# Side-chain substitutions in a minibinder against a DUF551 protein

The target is a DUF551 domain-containing protein from an unclassified Sphingopyxis.

Target sequence: MESAPKDGTRVLVCWDGDEKMSPHVELGKWKHRFGWCNTYGQAFNGDPDRWMALPDPTAAPSPSPDLAEENERLREALEDTQATLSAVKAEAIADGGGTCVWIAETLNQQMIDNRATLQSISTGNP

Starting binder sequence: SIKKLKKEALEYFDEIDEMIDEAENVSPSEKRAMRLHVRLARLAVERAAEHIEEEEDEEDEEKEKSFKSFMKKLKKHVNKRIKDLIKAKQ

Folding the sequences together gives this model.
Amino acid sequence: MESAPKDGTRVLVCWDGDEKMSPHVELGKWKHRFGWCNTYGQAFNGDPDRWMALPDPTAAPSPSPDLAEENERLREALEDTQATLSAVKAEAIADGGGTCVWIAETLNQQMIDNRATLQSISTGNP
Amino acid sequence: SIKKLKKEALEYFDEIDEMIDEAENVSPSEKRAMRLHVRLARLAVERAAEHIEEEEDEEDEEKEKSFKSFMKKLKKHVNKRIKDLIKAKQ
Repeated sequence: MESAPKDGTRVLVCWDGDEKMSPHVELGKWKHRFGWCNTYGQAFNGDPDRWMALPDPTAAPSPSPDLAEENERLREALEDTQATLSAVKAEAIADGGGTCVWIAETLNQQMIDNRATLQSISTGNP
Repeated sequence: SIKKLKKEALEYFDEIDEMIDEAENVSPSEKRAMRLHVRLARLAVERAAEHIEEEEDEEDEEKEKSFKSFMKKLKKHVNKRIKDLIKAKQ
């Protein structure tokens, strides 16, 4: 609670509870000389244990550093898969025969779908 | 038959997923990337099998042989790539 804003900004506050009482959450704010209060300005019966900021419904989510690294690894895996499918396609063409065309067409379509997935990973979270 | 060959390939990929799960010194994030590679290979198998089953009789020996060759090549390349990635982390 020491890090909680004491400027009147509304936040969610939480009581962890104990064996007799369930944990619960309330909307609250800090009031000078009164401490943590509900939205009507009434002090809570007991100090909250934890807090969190209200979600900003207008803010676009930013990827965290861990998610950006995860997306890069997934992108690399897709590129590895593209290389694998390309090699298999090349081997099928080298083997020849009339049926190599349908294998090549099937792999081309799968590689197109994988590229679309790759673009989705590059622009957003899973 | 095409269905049998498809089933055998998917079971082979299940074995590769188990190898990924059991790998040591590989982070959960790295394992998810390896499993994505395997998952995309499974999708390629299913697309190829669906293509054959929808357009022609399952008894077409030439298409069955081509599918079997494709499965063998795909399994070989995926297995090698995943093993190489795991080995690089050891």

All structures and outcomes described here come from computational prediction, and none from measurement.

## Design 1: L36F

With L36F, computed binding goes down. L36, on the binder's second helix, rests against target L74 and A77. Phenylalanine is also hydrophobic but larger and more rigid. The variant has no reliably predicted pose, so contacts cannot show how the ring affects this patch. The starting binder remains the parent sequence.

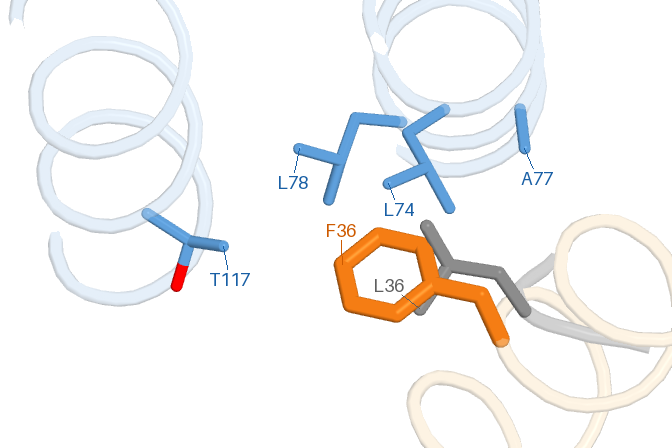
L36F beside target L74, A77, L78 and T117, with the old side chain in gray, the new one in orange and target residues in blue. Dashes in these pictures mark polar contacts in a single prediction; the description keeps to bonds found in a majority of the models.

## Design 2: R32H

R32H lowers computed binding. In the parent sequence, R32 on the second helix forms a salt bridge with target E70. Histidine is shorter and mostly uncharged at neutral pH, so it probably cannot maintain that pairing, although the variant's placement is too uncertain to confirm this. R32 is kept.

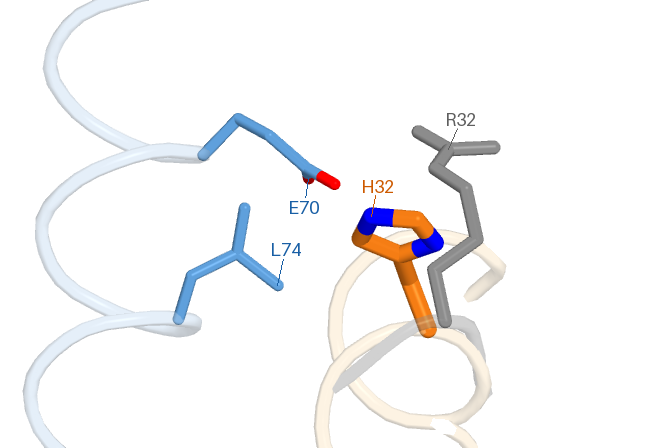
R32H laid onto the parent's pose, with target E70 and L74.

## Design 3: R81Y

Computed binding goes up with R81Y. On the binder's third helix, R81 makes a salt bridge to target D80, whereas tyrosine hydrogen-bonds to D80 and also lies against it. Elsewhere, binder H37 shifts its packing from target D80 to T84, and binder S29 and R47 stop packing against target R73 and Q109, respectively.

A ring bearing a hydroxyl may suit this site better than a flexible charged chain because it offers surface contact along with a polar bond. This design becomes the parent sequence.

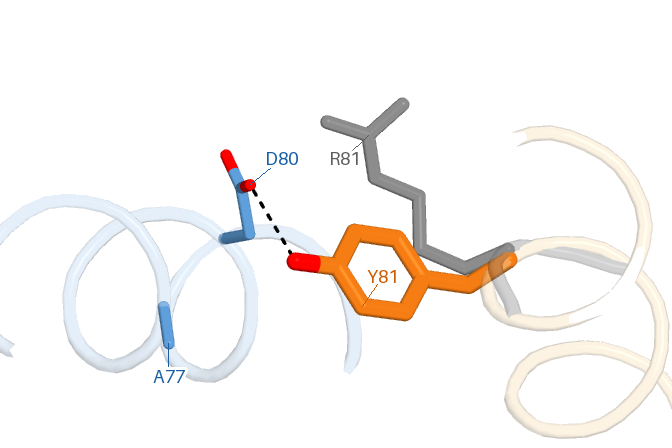
R81Y with target A77 and D80.

## Design 4: L36F

Made in the parent sequence that carries Y81, L36F raises computed binding. Here binder L36 touches target L74 and L78. Phenylalanine keeps both and extends to target I121, plausibly covering more of this hydrophobic patch. Binder R47 also regains target Q109, while binder H37 loses target T84.

Design 1 differs from this one only at binder position 81, so the effect of a substitution can depend on a residue in another helix. The contacts do not reveal how the two are coupled. F36 is carried forward.

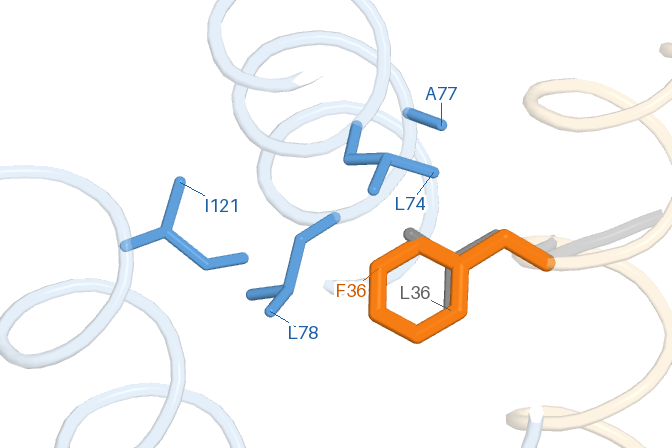
L36F with target L74, A77, L78 and I121, the old binder laid onto the new pose.

## Design 5: H51E

H51E brings a rise in computed binding. Histidine and glutamate at this second-helix position both lie against target W102, so the contacts leave the gain unexplained. Glutamate generally favors helices more than histidine does, which could contribute. E51 joins the parent sequence.

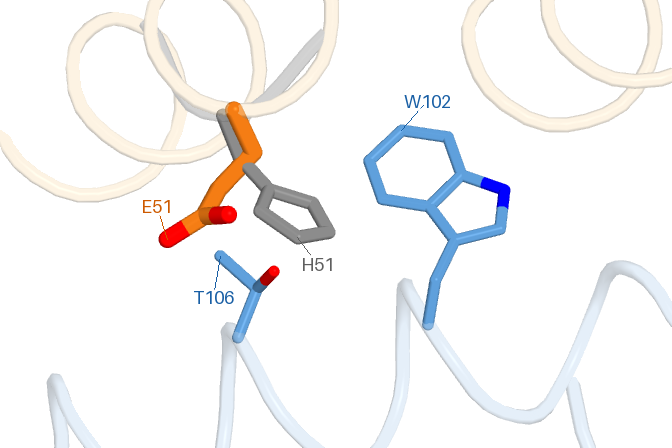
H51E next to target W102 and T106.

## Design 6: E62D

E62D leaves computed binding about level. E62, on the binder's third helix, touches target T99, while aspartate, one methylene shorter, makes no lasting contact with the target. Binder S66 now directs its hydrogen bond to the backbone of T99. The packing from position 62 appears dispensable, but with no gain the parent sequence keeps E62.

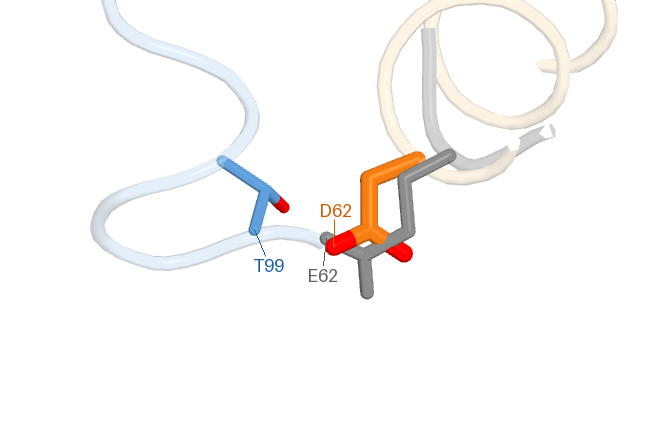
E62D and target T99.

## Design 7: A44H

Computed binding falls sharply with A44H. The methyl group of A44, on the binder's second helix, only grazes target L85, L107 and Q110. Light contact need not mean spare room, and an imidazole ring may crowd these neighbors. No dependable pose emerges to test that inference, and alanine stays.

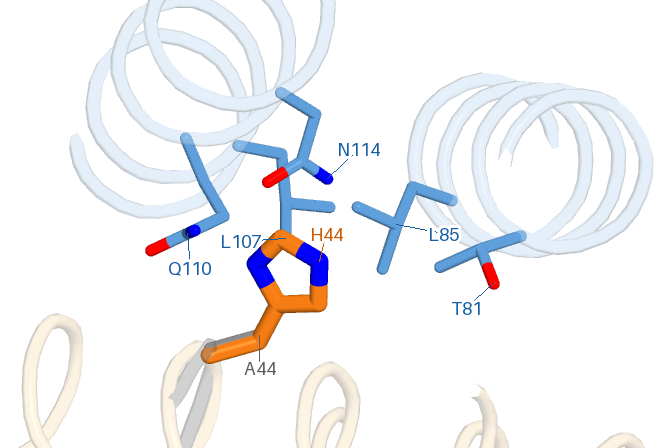
A44H laid onto the parent's pose, among target T81, L85, L107, Q110 and N114.

## Design 8: A33G

A33G sends computed binding far down. Binder A33, in the second helix, sits against target R73, whereas glycine only brushes R73 and A77. New packing appears between binder R32, F36 and H37 and target E70, A77 and D80, respectively, but does not compensate. Losing the methyl group probably costs both a close fit and some helix stability, since glycine makes the backbone more flexible. A33 is retained.

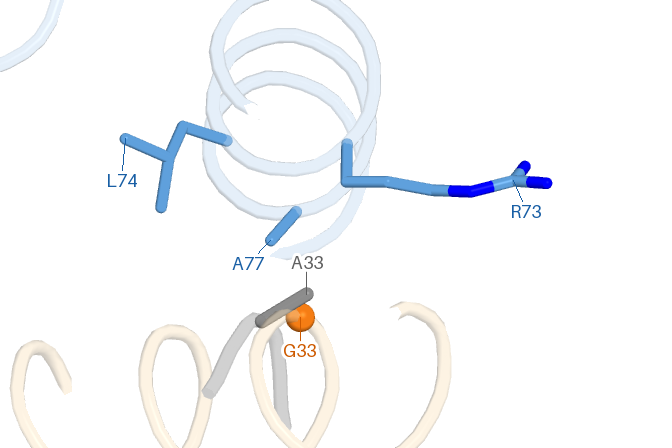
A33G near target R73, L74 and A77.

## Design 9: Y81R

The reversion Y81R causes a large drop in computed binding. It removes the ring and hydroxyl that engage target D80, and the binder can no longer be placed with confidence. As in design 1, binder F36 is paired with R81, and the result supports the view that the benefit of F36 depends on Y81. The parent sequence is unchanged.

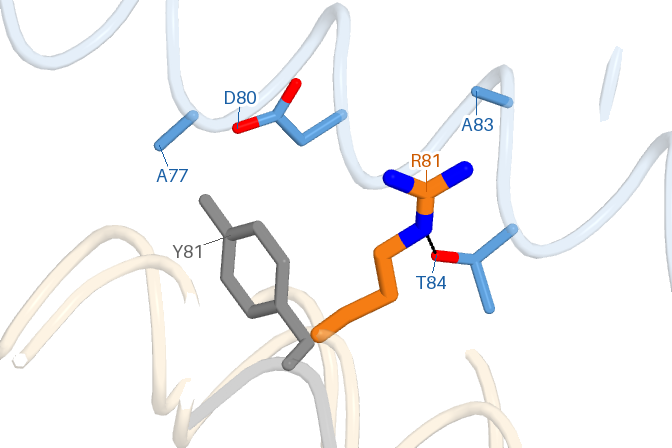
Y81R with target A77, D80, A83 and T84.

## Design 10: F36W

With F36W, computed binding goes down steeply. In the current parent sequence, F36 contacts target L74 and L78. Tryptophan keeps L74 and reaches target A77, T117 and I121, but gives up L78. Packing is also lost between binder E30 and target R73, and between binder E51 and target W102.

The bulkier indole may shift the second helix enough to loosen distant contacts, so a wider local footprint can come at a cost. F36 stays.

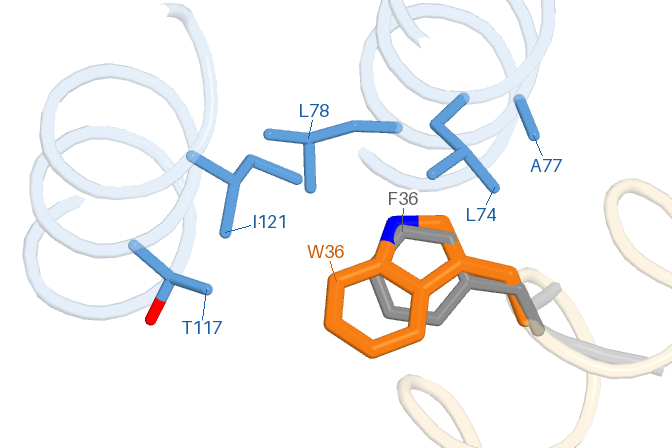
F36W among target L74, A77, L78, T117 and I121.

## Design 11: R47F

R47F greatly reduces computed binding. From the binder's second helix, R47 lies along target T106, Q109 and Q110, hydrogen-bonds to Q110 and forms a salt bridge with D113. Phenylalanine can supply neither polar interaction, which is the likely reason for the loss, though the variant yields no trustworthy pose. Arginine is kept.

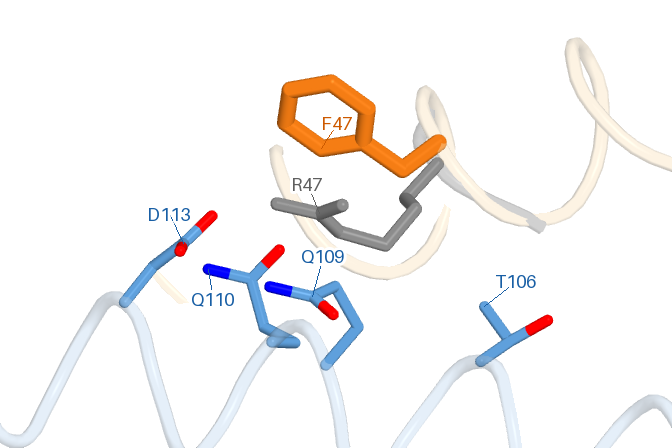
R47F laid onto the parent's pose, with target T106, Q109, Q110 and D113.

## Design 12: L74A

Computed binding drops a long way with L74A. The binder's L74, on its third helix, makes only glancing contact with target T84, L85 and V88, and the alanine variant has no settled pose. Such light contact hardly explains so large an effect. Leucine may fill space that supports the binder's helices at the interface, and it remains in the parent sequence.

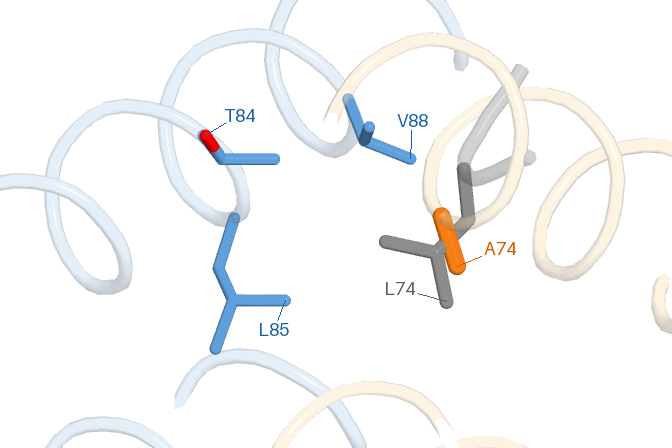
Binder substitution L74A laid onto the parent's pose, with target T84, L85 and V88.

## Design 13: H37S

H37S produces a steep fall in computed binding. H37, on the binder's second helix, both hydrogen-bonds to target T81 and packs against it. Serine can form hydrogen bonds too, but is probably too short to do either job here. Its complex is not reliably predicted, and H37 is retained.

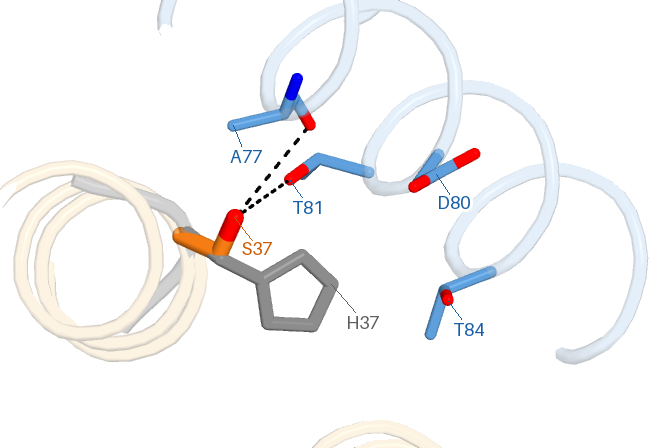
H37S beside target A77, D80, T81 and T84.

## Design 14: Y81W

Y81W takes computed binding sharply down. Tryptophan is aromatic, but it is wider than tyrosine and lacks the hydroxyl suited to bonding with target D80. The variant's position on the target is uncertain. Taken with the arginine results, this suggests that the site favors tyrosine's particular combination of shape and hydrogen bonding. Y81 stays.

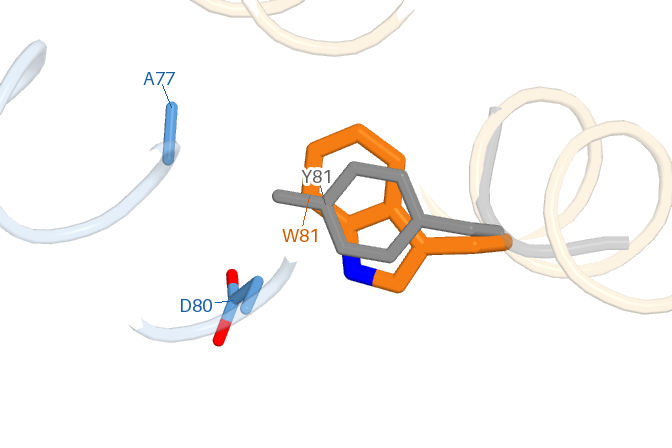
Y81W laid onto the parent's pose, near target A77 and D80.

## Design 15: L74R

Computed binding is far lower with L74R. A long, charged side chain replaces the binder leucine that skims target T84, L85 and V88, and no convincing pose results. Since alanine also fares badly, the position seems to need a hydrophobic residue of about leucine's size, perhaps for the binder's own fold. The substitution is dropped.

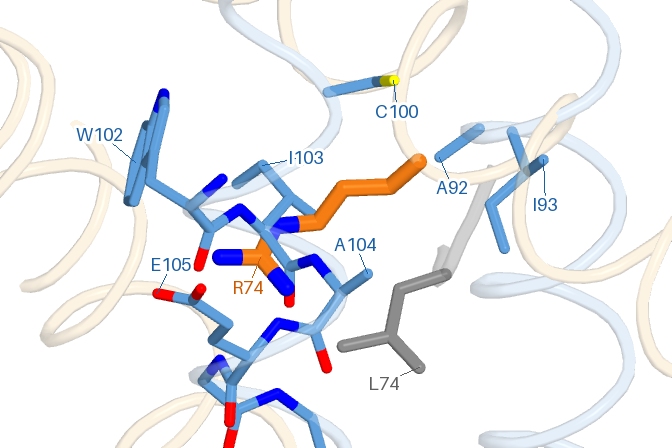
Binder substitution L74R laid onto the parent's pose, with target residues including A92, W102, I103 and L107.

## Design 16: A41N

With A41N, computed binding goes up. A41, on the binder's second helix, has no consistent contact with the target. Asparagine reaches just far enough to touch target T81, T84 and L85 lightly, and binder A44 now packs against target Q110. A modest polar side chain may fill a gap beside the threonines, although no hydrogen bond to them is predicted. This design becomes the parent sequence.

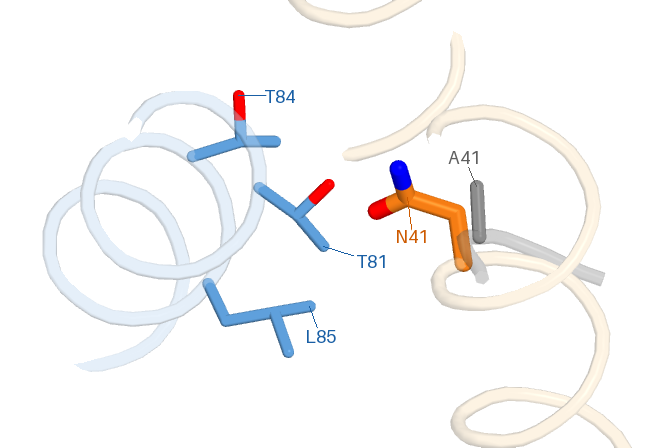
A41N with target T81, T84 and L85.

## Design 17: R32K

Computed binding holds roughly steady with R32K. Lysine preserves the salt bridge to target E70 and also packs against it, while binder E62 loses touch with target T99. Set beside R32H, this suggests that position 32 needs a positive charge on a long side chain, which either arginine or lysine provides. The parent sequence keeps R32.

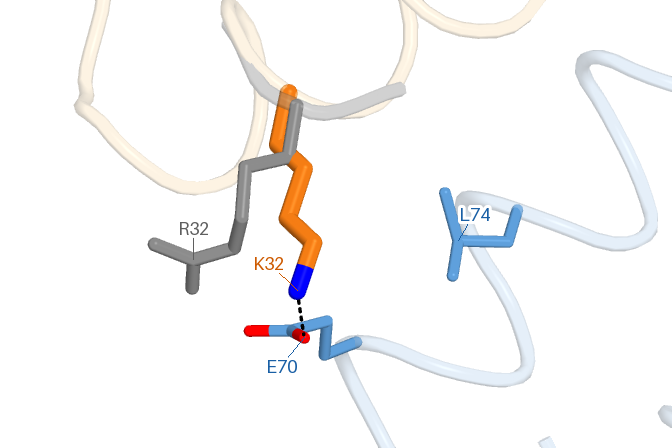
R32K next to target E70 and L74.

## Design 18: F36I

F36I lowers computed binding by a large margin. In this parent sequence, F36 contacts target L74, L78 and I121. Isoleucine holds the leucines but falls short of I121, and its branched beta carbon is less suited to a helix. Reaching I121 is not sufficient, because tryptophan does so too. Phenylalanine more likely has the size and shape that fit the patch as a whole, and it is retained.

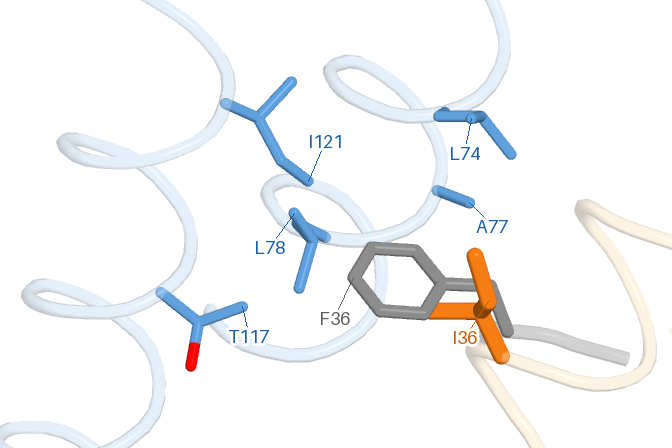
F36I among target L74, A77, L78, T117 and I121.

## The final sequence

The best binder is design 16, which carries L36F+A41N+H51E+R81Y. Its computed binding is far above that of the starting binder, and its interface is predicted with confidence.

Final binder sequence: SIKKLKKEALEYFDEIDEMIDEAENVSPSEKRAMRFHVRLNRLAVERAAEEIEEEEDEEDEEKEKSFKSFMKKLKKHVNKYIKDLIKAKQ

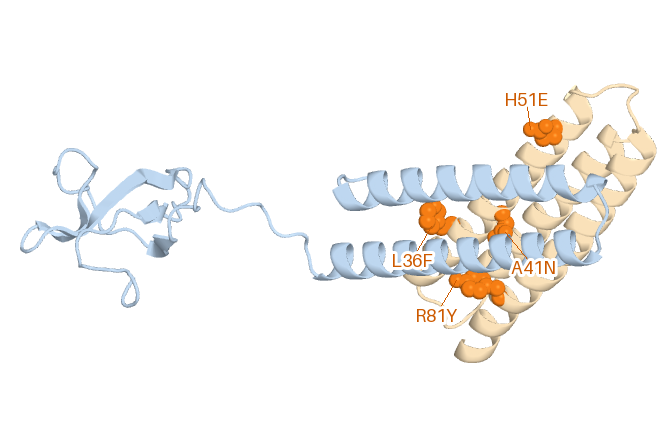
The whole final complex, with the target in pale blue, the binder in pale orange and the side chains of L36F+A41N+H51E+R81Y as orange spheres.

## What this target wants from a binder

The predictions favor two binder helices that combine hydrophobic packing with well-placed polar groups. On the second helix, F36 covers target L74, L78 and I121, provided that Y81 on the third helix is also present to engage target D80. Long, positively charged side chains suit the acidic sites at target E70 and D113: arginine or lysine at binder position 32, and arginine at 47. Binder H37 supplies packing and a hydrogen bond at target T81.

Elsewhere in the binder, the models prefer alanine at 33 and 44, asparagine at 41, glutamate at 51 and leucine at 74, which packs against target V88 in the final complex. Position 62 accepts either acidic residue. Binder L40 and F70 add hydrophobic contact, and binder K73 and H77 pair with target D95 and E91, respectively, but these positions remain untested.

The predictions disfavor tryptophan or isoleucine at binder position 36, arginine or tryptophan at 81, and histidine at 32 or 44. They also argue against trimming A33 to glycine or H37 to serine, exchanging R47 for phenylalanine, and replacing the binder's L74 with alanine or arginine.